# Designing a nanobody against a Paenibacillus DUF3906 domain-containing protein

Target sequence: MYLFKMEVDSSEGALTVILAAENEEQAFEEIDQHVERHFLYPPELKEVAIVEKKRITAGTAYVIETRKD

Starting nanobody, numbered sequentially along the chain: EVQLQESGGGLVQAGGSLRLSCAASGSVPIIYRMGWYRQAPGKQREVVAVILRGGTKSYVDSVKGRFTISRDNAKNTVYLQMNSLKPEDTAVYYCNVQFTPSRDNQEWGKGTLVTVSS

The predicted pose of the binder on its target:
């Protein structure tokens, strides 16, 4: 089981998605439904990339910087 | 039924480029998802890139920015443009098509060897 950091180029702009999956294939299969559930009007996904993966153990985490101002 | 034929593999020096093609033939239903996978000696087959019928492209980290997947829905053909090739890209590359969102209804190609020399 891995924690995937995924970057998505969508019609509503860039998204970062953190997704737990057994492998890259499952991550690609599941990403659409997770984005779809997040938005009232789901955006068009143009490109998806896995940019990191980490094996899930106690203490596995990603730090995501969110403020630019 | 449905047969997949890859082409475009071969020997190339590091930093070079190759373009893989895979055409589906036979009685081909609408294809939901097309993809490229690879298997290096002694390793499990891994996904490289996939493309949905609507055009959404997905890449693994190791190929992002170097490989580009595309498809021609009228020809039932998927392409993989491979640029800035590295020796670690050496593998047999397989084409895969899925006719539904589930993997229960899919077909695999026979594979094409890509060798990247130093």
């Amino acid at each position: 089981m891995y924690l995937f950091k995924m970057e998505v180029d969508s019609s509503e702009g860039a998204l970062t998605v953190i997704l737990a999956a057994e492998n890259e294939e499952q991550a690609f299969e599941e990403i659409d439904q997770h984005v779809e559930r997040h938005f009232l009007y789901p955006p068009e996904l143009k490109e998806v990339a896995i940019v990191e993966k980490k094996r899930i153990t106690a203490g596995t985490a990603y730090v995501i910087e969110t403020r630019k101002d | 039924e449905v047969q997949l034929q890859e082409s475009g593999g071969g020997l190339v020096q590091a930093g070079g480029s190759l373009r893989l093609s895979c055409a589906a033939s036979g009685s081909v239903p609408i294809i939901y998802r097309m993809g490229w996978y690879r298997q290096a000696p002694g390793k499990q087959r891994e996904v490289v890139a996939v493309i949905l019928r609507g055009g959404t492209k997905s890449y693994v980290d190791s190929v992002k920015g170097r490989f580009t997947i595309s498809r021609d829905n009228a020809k039932n053909t998927v392409y993989l443009q491979m640029n800035s090739l590295k020796p670690e890209d050496t593998a047999v590359y397989y084409c895969n098509v899925q006719f539904t969102p589930s993997r229960d209804n899919q077909e695999w190609g026979k594979g094409t060897l890509v060798t990247v020399s130093s």

All structures and outcomes here come from computational prediction, not from experimental measurement.

## Step 1

Mutating the binder's leucine 52 to asparagine, in CDR2, gives a better predicted binder, which becomes the parent for subsequent mutations. Leu52 only grazes target Asp32, whereas Asn52 hydrogen-bonds to it. A polar amide probably suits this carboxylate better than a hydrocarbon does.

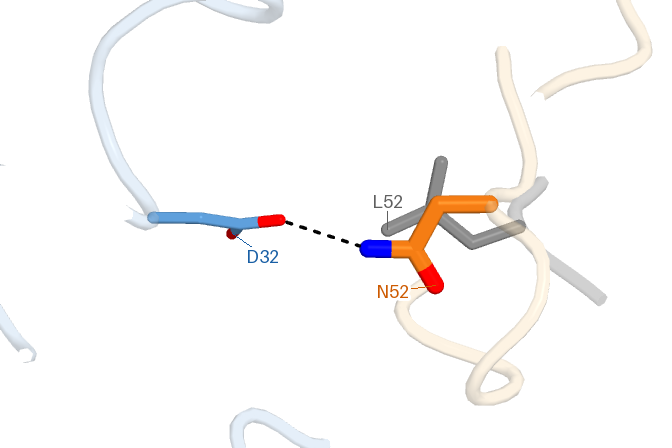
Leucine 52 to asparagine beside target Asp32, with the old side chain gray, the new one orange and the target blue. Each close-up shows one of several predicted models, with close polar atoms joined by dashes; some don't hold up in repeat predictions, and the text doesn't count them.

## Step 2

Changing valine 50 to isoleucine in CDR2 leaves predicted affinity about the same, and the parent stays. Both side chains rest against target Phe28, so the extra carbon appears to add little.

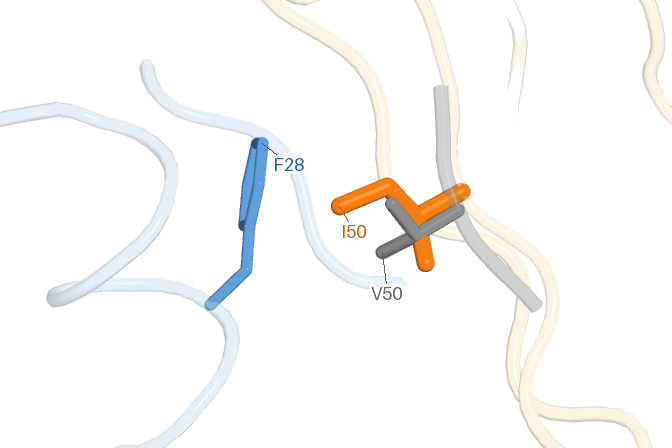
Valine 50 to isoleucine, with target Phe28.

## Step 3

The CDR2 mutation serine 58 to phenylalanine scores far below the parent and is dropped. Ser58 lies against target Phe28, but the mutant cannot be placed reliably on the target. A rigid ring may be too bulky for this spot.

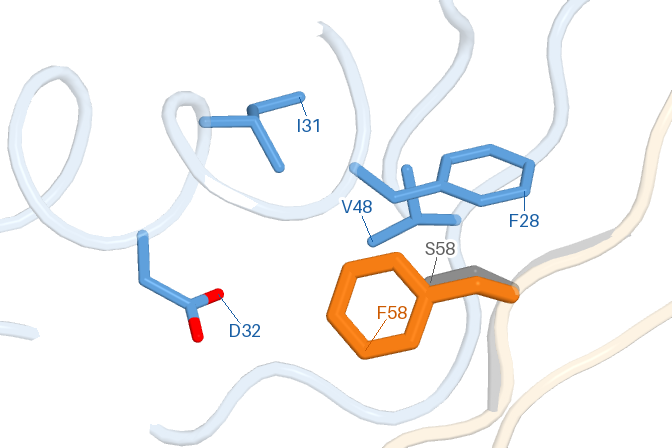
Serine 58 to phenylalanine, with target Phe28, Ile31, Asp32 and Val48.

## Step 4

Mutating tyrosine 59 to valine in CDR2 makes a far poorer predicted binder, so tyrosine stays. The backbone hydrogen bonds to target Val48 and Ile50 survive, but the side chain now touches target Ala49 instead of Glu47. This suggests that the ring contributes something beyond the strand pairing.

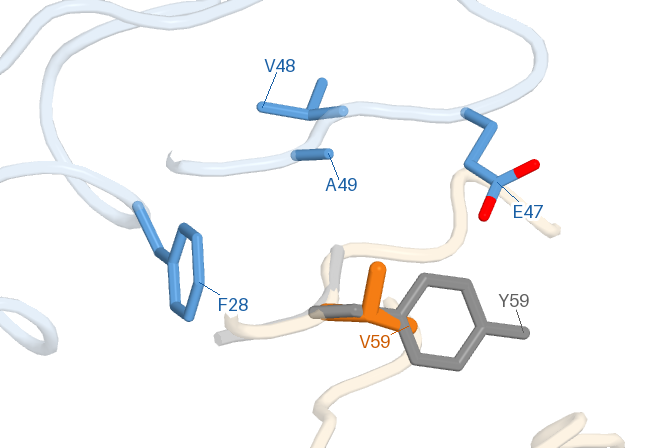
Tyrosine 59 to valine, with target Phe28, Glu47, Val48 and Ala49.

## Step 5

With arginine 103 to phenylalanine in CDR3, the design ranks about level with the parent, which is retained. Arg103 leans on target Glu29, while Phe103 finds no lasting partner. That contact seems dispensable here.

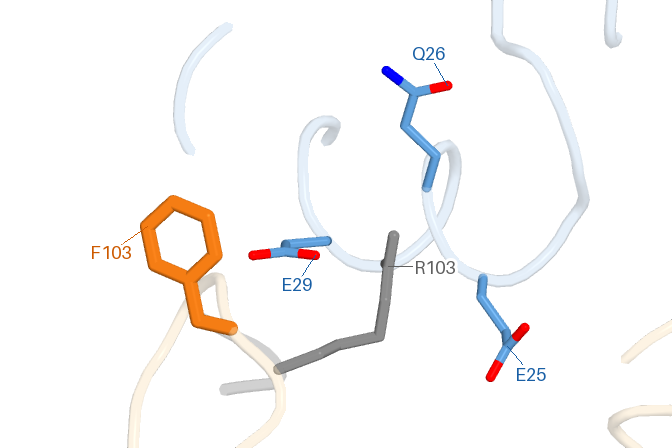
Arginine 103 to phenylalanine, with target Glu25, Gln26 and Glu29.

## Step 6

Serine 58 to leucine scores about the same as the parent and is not kept. Leucine retains the contact with target Phe28 and reaches Val48, but binder Arg33 loses its salt bridge to target Glu29. The gain and loss may cancel.

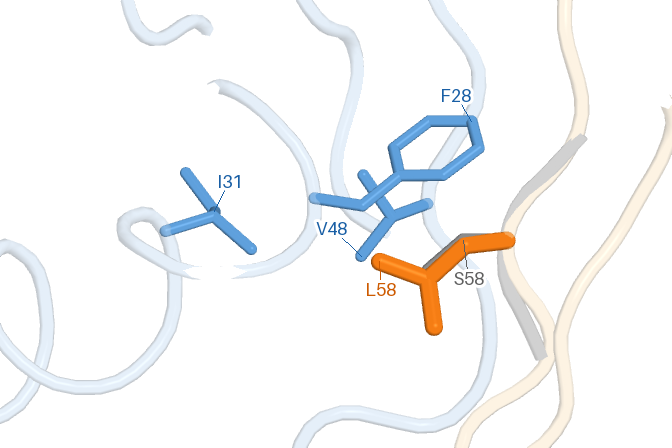
Serine 58 to leucine, with target Phe28, Ile31 and Val48.

## Step 7

Together, threonine 56 to serine in CDR2 and glutamine 98 to serine in CDR3 rank far lower, and both are dropped. In the parent, Thr56 sits against target Leu45 and hydrogen-bonds to its backbone, while Gln98 just brushes target Glu29. The mutant has no dependable binding geometry. Losing the threonine methyl could matter, but neither mutation is tested alone.

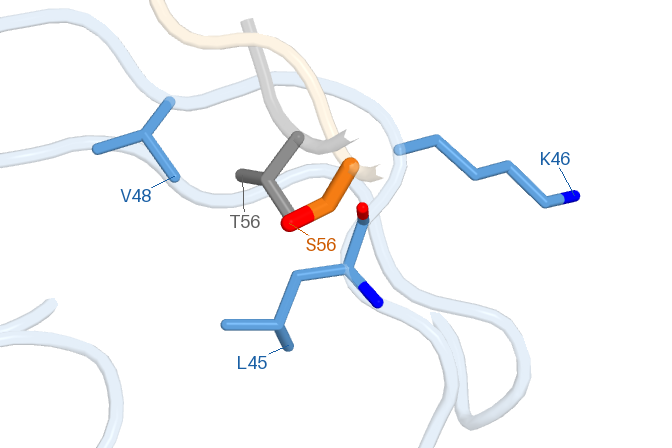
Threonine 56 to serine, with target Leu45, Lys46 and Val48.

## Step 8

With arginine 53 to leucine in CDR2 and glutamine 98 to arginine, predicted affinity is higher, and this design becomes the parent. Position 53 has no consistent target contact before or after. Arg98 replaces a marginal touch on target Glu29 with salt bridges to both Glu25 and Glu29, and binder Lys64 gains one to target Glu7. Matching the acidic helix with a positive charge is a plausible explanation, though the two mutations' effects are not separated.

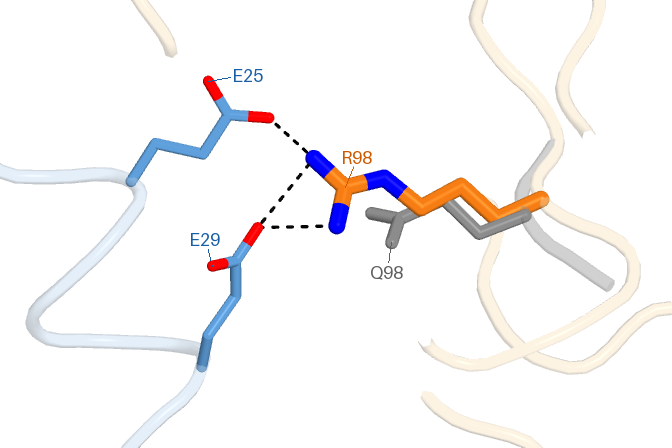
Glutamine 98 to arginine, with target Glu25 and Glu29.

## Step 9

Combining lysine 57 to methionine with tyrosine 59 to arginine, both in CDR2, yields a far poorer predicted binder, and the parent stands. The original residues pair backbone to backbone with the target strand, Lys57 with its Lys46 and Val48, and Tyr59 with its Val48 and Ile50. The mutant's placement is too uncertain to show which mutation does the damage.

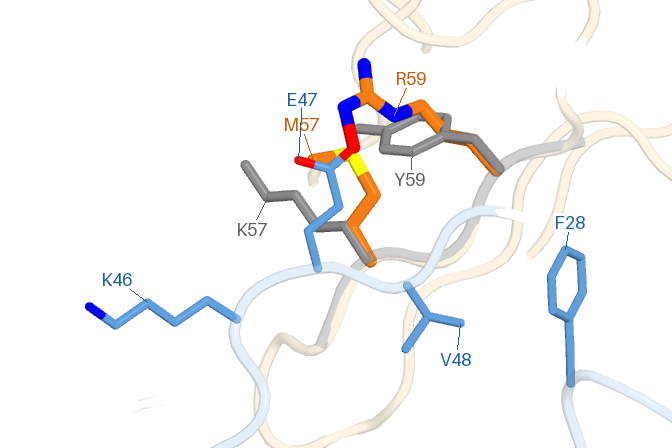
Lysine 57 to methionine and tyrosine 59 to arginine, with target Phe28, Lys46, Glu47 and Val48.

## Step 10

Serine 58 to lysine scores far above the parent and is carried forward. Where serine touches only target Phe28, lysine lies along target Phe28, Ile31 and Val48, hydrogen-bonds to the Phe28 backbone and forms a salt bridge with Asp32. Its flexible carbon chain seems to suit the hydrophobic patch while delivering a charge to the acid beyond.

Elsewhere, binder Asp61 gains contact with target Ile50. The salt bridges from binder Arg33 to target Glu29 and from binder Lys64 to target Glu7 disappear, a loss that is apparently outweighed.

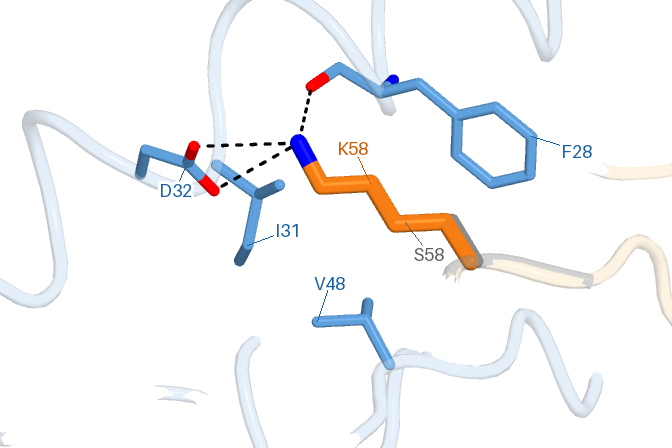
Serine 58 to lysine, with target Phe28, Ile31, Asp32 and Val48.

## Step 11

Asparagine 52 to serine plus arginine 103 to threonine leaves the ranking essentially unchanged, and neither is kept. In this parent, Asn52 only skims target Asp32, while Arg103 touches target Glu25 and forms a salt bridge with Glu29. Neither replacement holds a target contact. Perhaps binder Lys58 and Arg98 already serve these acids well enough.

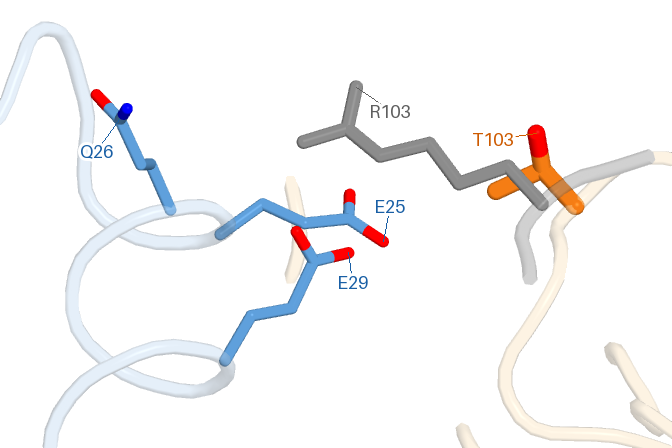
Arginine 103 to threonine, with target Glu25, Gln26 and Glu29.

## Step 12

After lysine 57 to tyrosine and arginine 103 to lysine, predicted affinity is far lower, so the parent stays. Tyr57 keeps the backbone pairing and adds packing against target Lys46 and Glu47. Lys103 keeps the salt bridge to target Glu29 but loses contact with Glu25. These modest changes do not explain so large a drop.

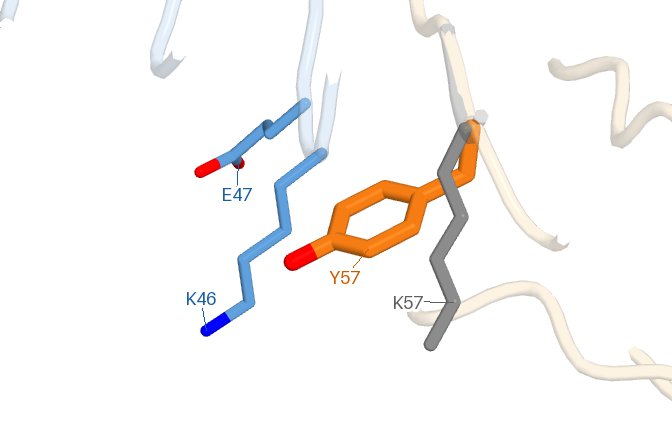
Lysine 57 to tyrosine, with target Lys46 and Glu47.

## Step 13

The pair lysine 57 to leucine and lysine 58 to serine ranks far lower and is discarded. Leu57 preserves the backbone pairing, but Ser58 retains only the packing against target Phe28. Binder Arg33 loses its salt bridge to target Glu25, and binder Asp61 its packing against target Ile50. New bonds from binder Asn52 to target Asp32 and from binder Arg103 to target Glu25 do not compensate. Step 10 suggests that removing Lys58 is costly, although Leu57 may contribute too.

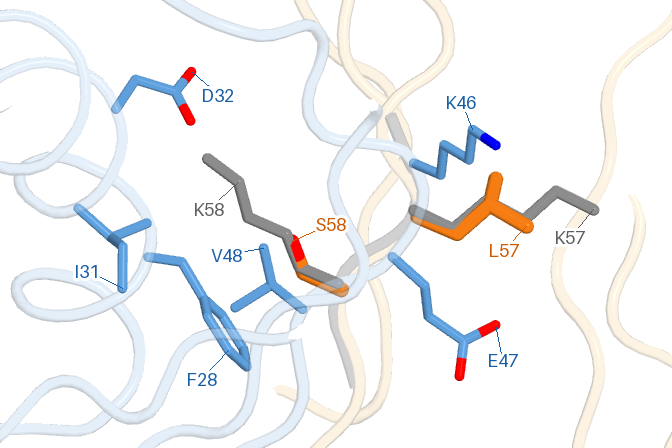
Lysine 57 to leucine and lysine 58 to serine, with target Phe28, Ile31, Asp32, Lys46, Glu47 and Val48.

## Step 14

On its own, tyrosine 59 to arginine gives a poorer predicted binder and is not adopted. Arginine keeps the strand pairing, touches target Ala49 and adds a hydrogen bond to the Ile50 backbone, but gives up the packing against Glu47. Binder Arg103 gains a salt bridge to target Glu25, while binder Val50 and Lys64 lose their contacts with target Phe28 and Ala49, respectively. The added polar bonds seem not to replace the lost packing.

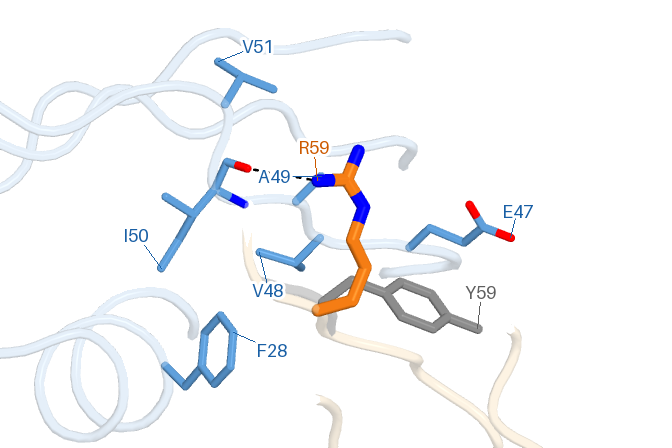
Tyrosine 59 to arginine, with target Phe28 and Glu47 through Val51.

## Step 15

Isoleucine 30 to valine, in CDR1, scores on a par with the parent, which stays. Neither residue engages the target consistently, which fits the lack of effect.

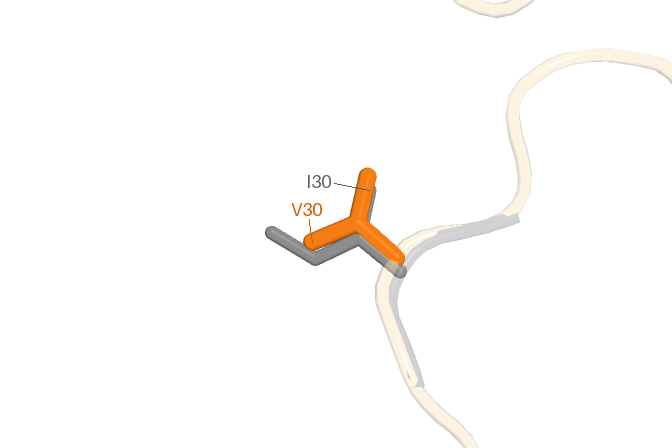
Isoleucine 30 to valine, with no target residue near enough to draw.

## Step 16

Mutating proline 29 to glycine, also in CDR1, makes no appreciable difference to predicted affinity and is not kept. Glycine allows more backbone freedom, but this position has no stable target contact in either design.

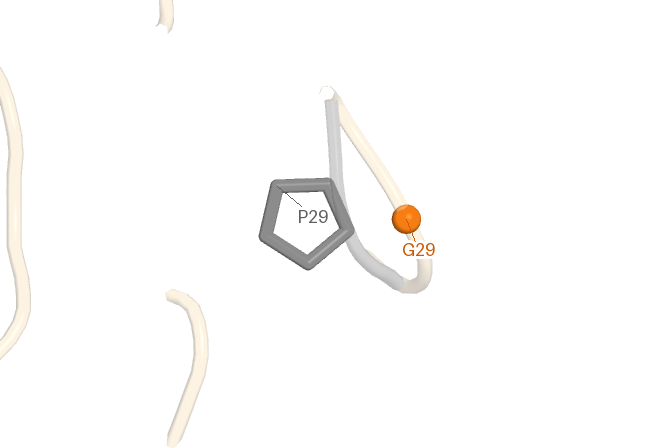
Proline 29 to glycine, with no target residue close enough to show.

## Step 17

Lysine 58 to asparagine scores far below the parent, so lysine remains. Asparagine still touches target Phe28 and Val48, but loses the Ile31 contact, the Phe28 backbone hydrogen bond and the Asp32 salt bridge. Binder Arg33 also loses its bridge to target Glu25, and binder Asp61 its packing against target Ile50. A short, neutral side chain apparently cannot stand in for lysine's reach and charge.

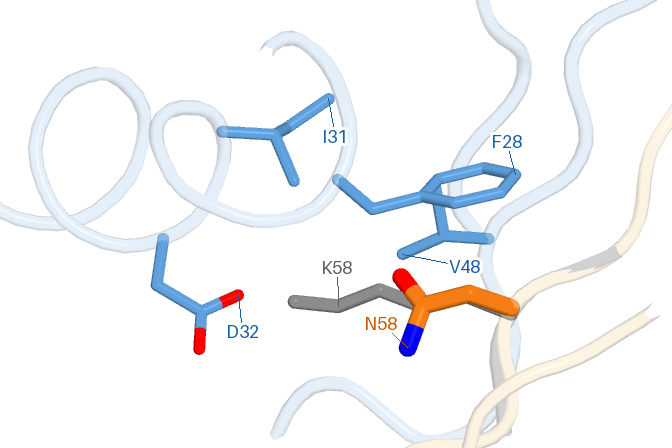
Lysine 58 to asparagine, with target Phe28, Ile31, Asp32 and Val48.

## Step 18

With tyrosine 59 to asparagine, the design ranks lower and is set aside. Asn59 maintains the strand pairing, touches target Ala49 and hydrogen-bonds to Glu47. That bond appears to be worth less than tyrosine's broad packing against the same residue.

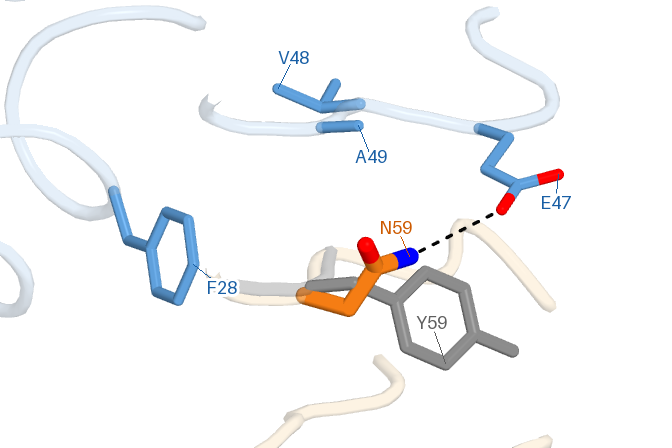
Tyrosine 59 to asparagine, with target Phe28, Glu47, Val48 and Ala49.

## Step 19

Changing lysine 57 to phenylalanine produces a far poorer predicted binder, and the parent is kept. The backbone bonds to target Lys46 and Val48 persist and the ring adds contact with Glu47, so the contacts do not explain the loss. Lysine's charge may help near this acidic surface, an inference that also fits the uncharged replacements in steps 9, 12 and 13.

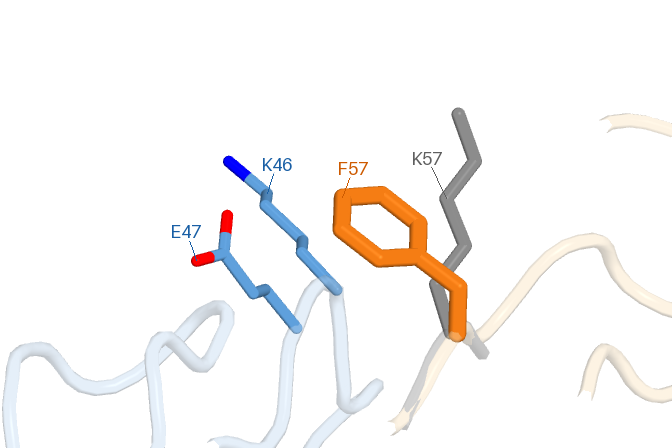
Lysine 57 to phenylalanine, with target Lys46 and Glu47.

## Final design

The best design is the one from step 10, which ranks far higher than the start and has a confidently predicted interface. It carries leucine 52 to asparagine, arginine 53 to leucine, serine 58 to lysine and glutamine 98 to arginine.

Final sequence: EVQLQESGGGLVQAGGSLRLSCAASGSVPIIYRMGWYRQAPGKQREVVAVINLGGTKKYVDSVKGRFTISRDNAKNTVYLQMNSLKPEDTAVYYCNVRFTPSRDNQEWGKGTLVTVSS

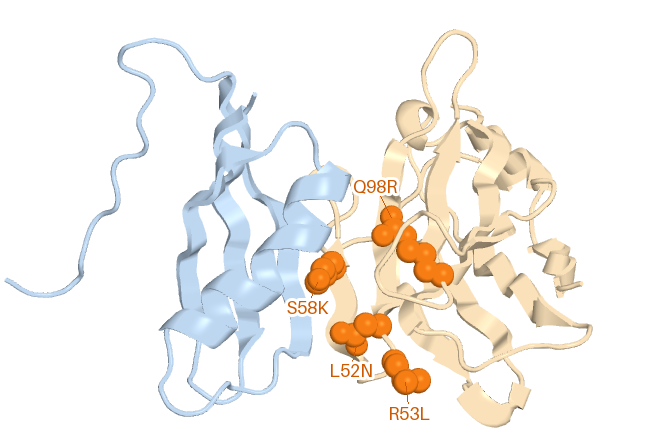
The whole final complex, with the target pale blue, the binder pale orange and side chains that differ from the start as orange spheres.

## What this target wants from a binder

The predictions favor a binder that pairs with the target's strand and brings positive charge to its acidic helix. Binder residues 57, 59 and 61 supply backbone hydrogen bonds to target Lys46, Val48 and Ile50. Alongside them, binder Thr56 meets target Leu45, and binder Val47, Val50 and Val60 cover target Phe28.

The clearest side-chain preferences lie in CDR2. Position 58 favors lysine, which crosses the hydrophobic patch to reach target Asp32. Position 57 also favors lysine, for reasons the contacts leave open, and position 59 favors tyrosine against target Glu47. Asparagine at 52 helps initially but may matter less once Lys58 is present. In CDR3, Arg98 facing target Glu25 and Glu29 looks useful, though it is only tested with Leu53.

The predictions argue against phenylalanine or a short neutral residue at binder position 58, hydrophobic replacements at 57, and giving up the ring at 59, even when the backbone pairing survives. Serines at 56 and 98 together are also disfavored. Binder positions 29, 30, 50 and 103 tolerate the mutations tried, without a gain in predicted affinity.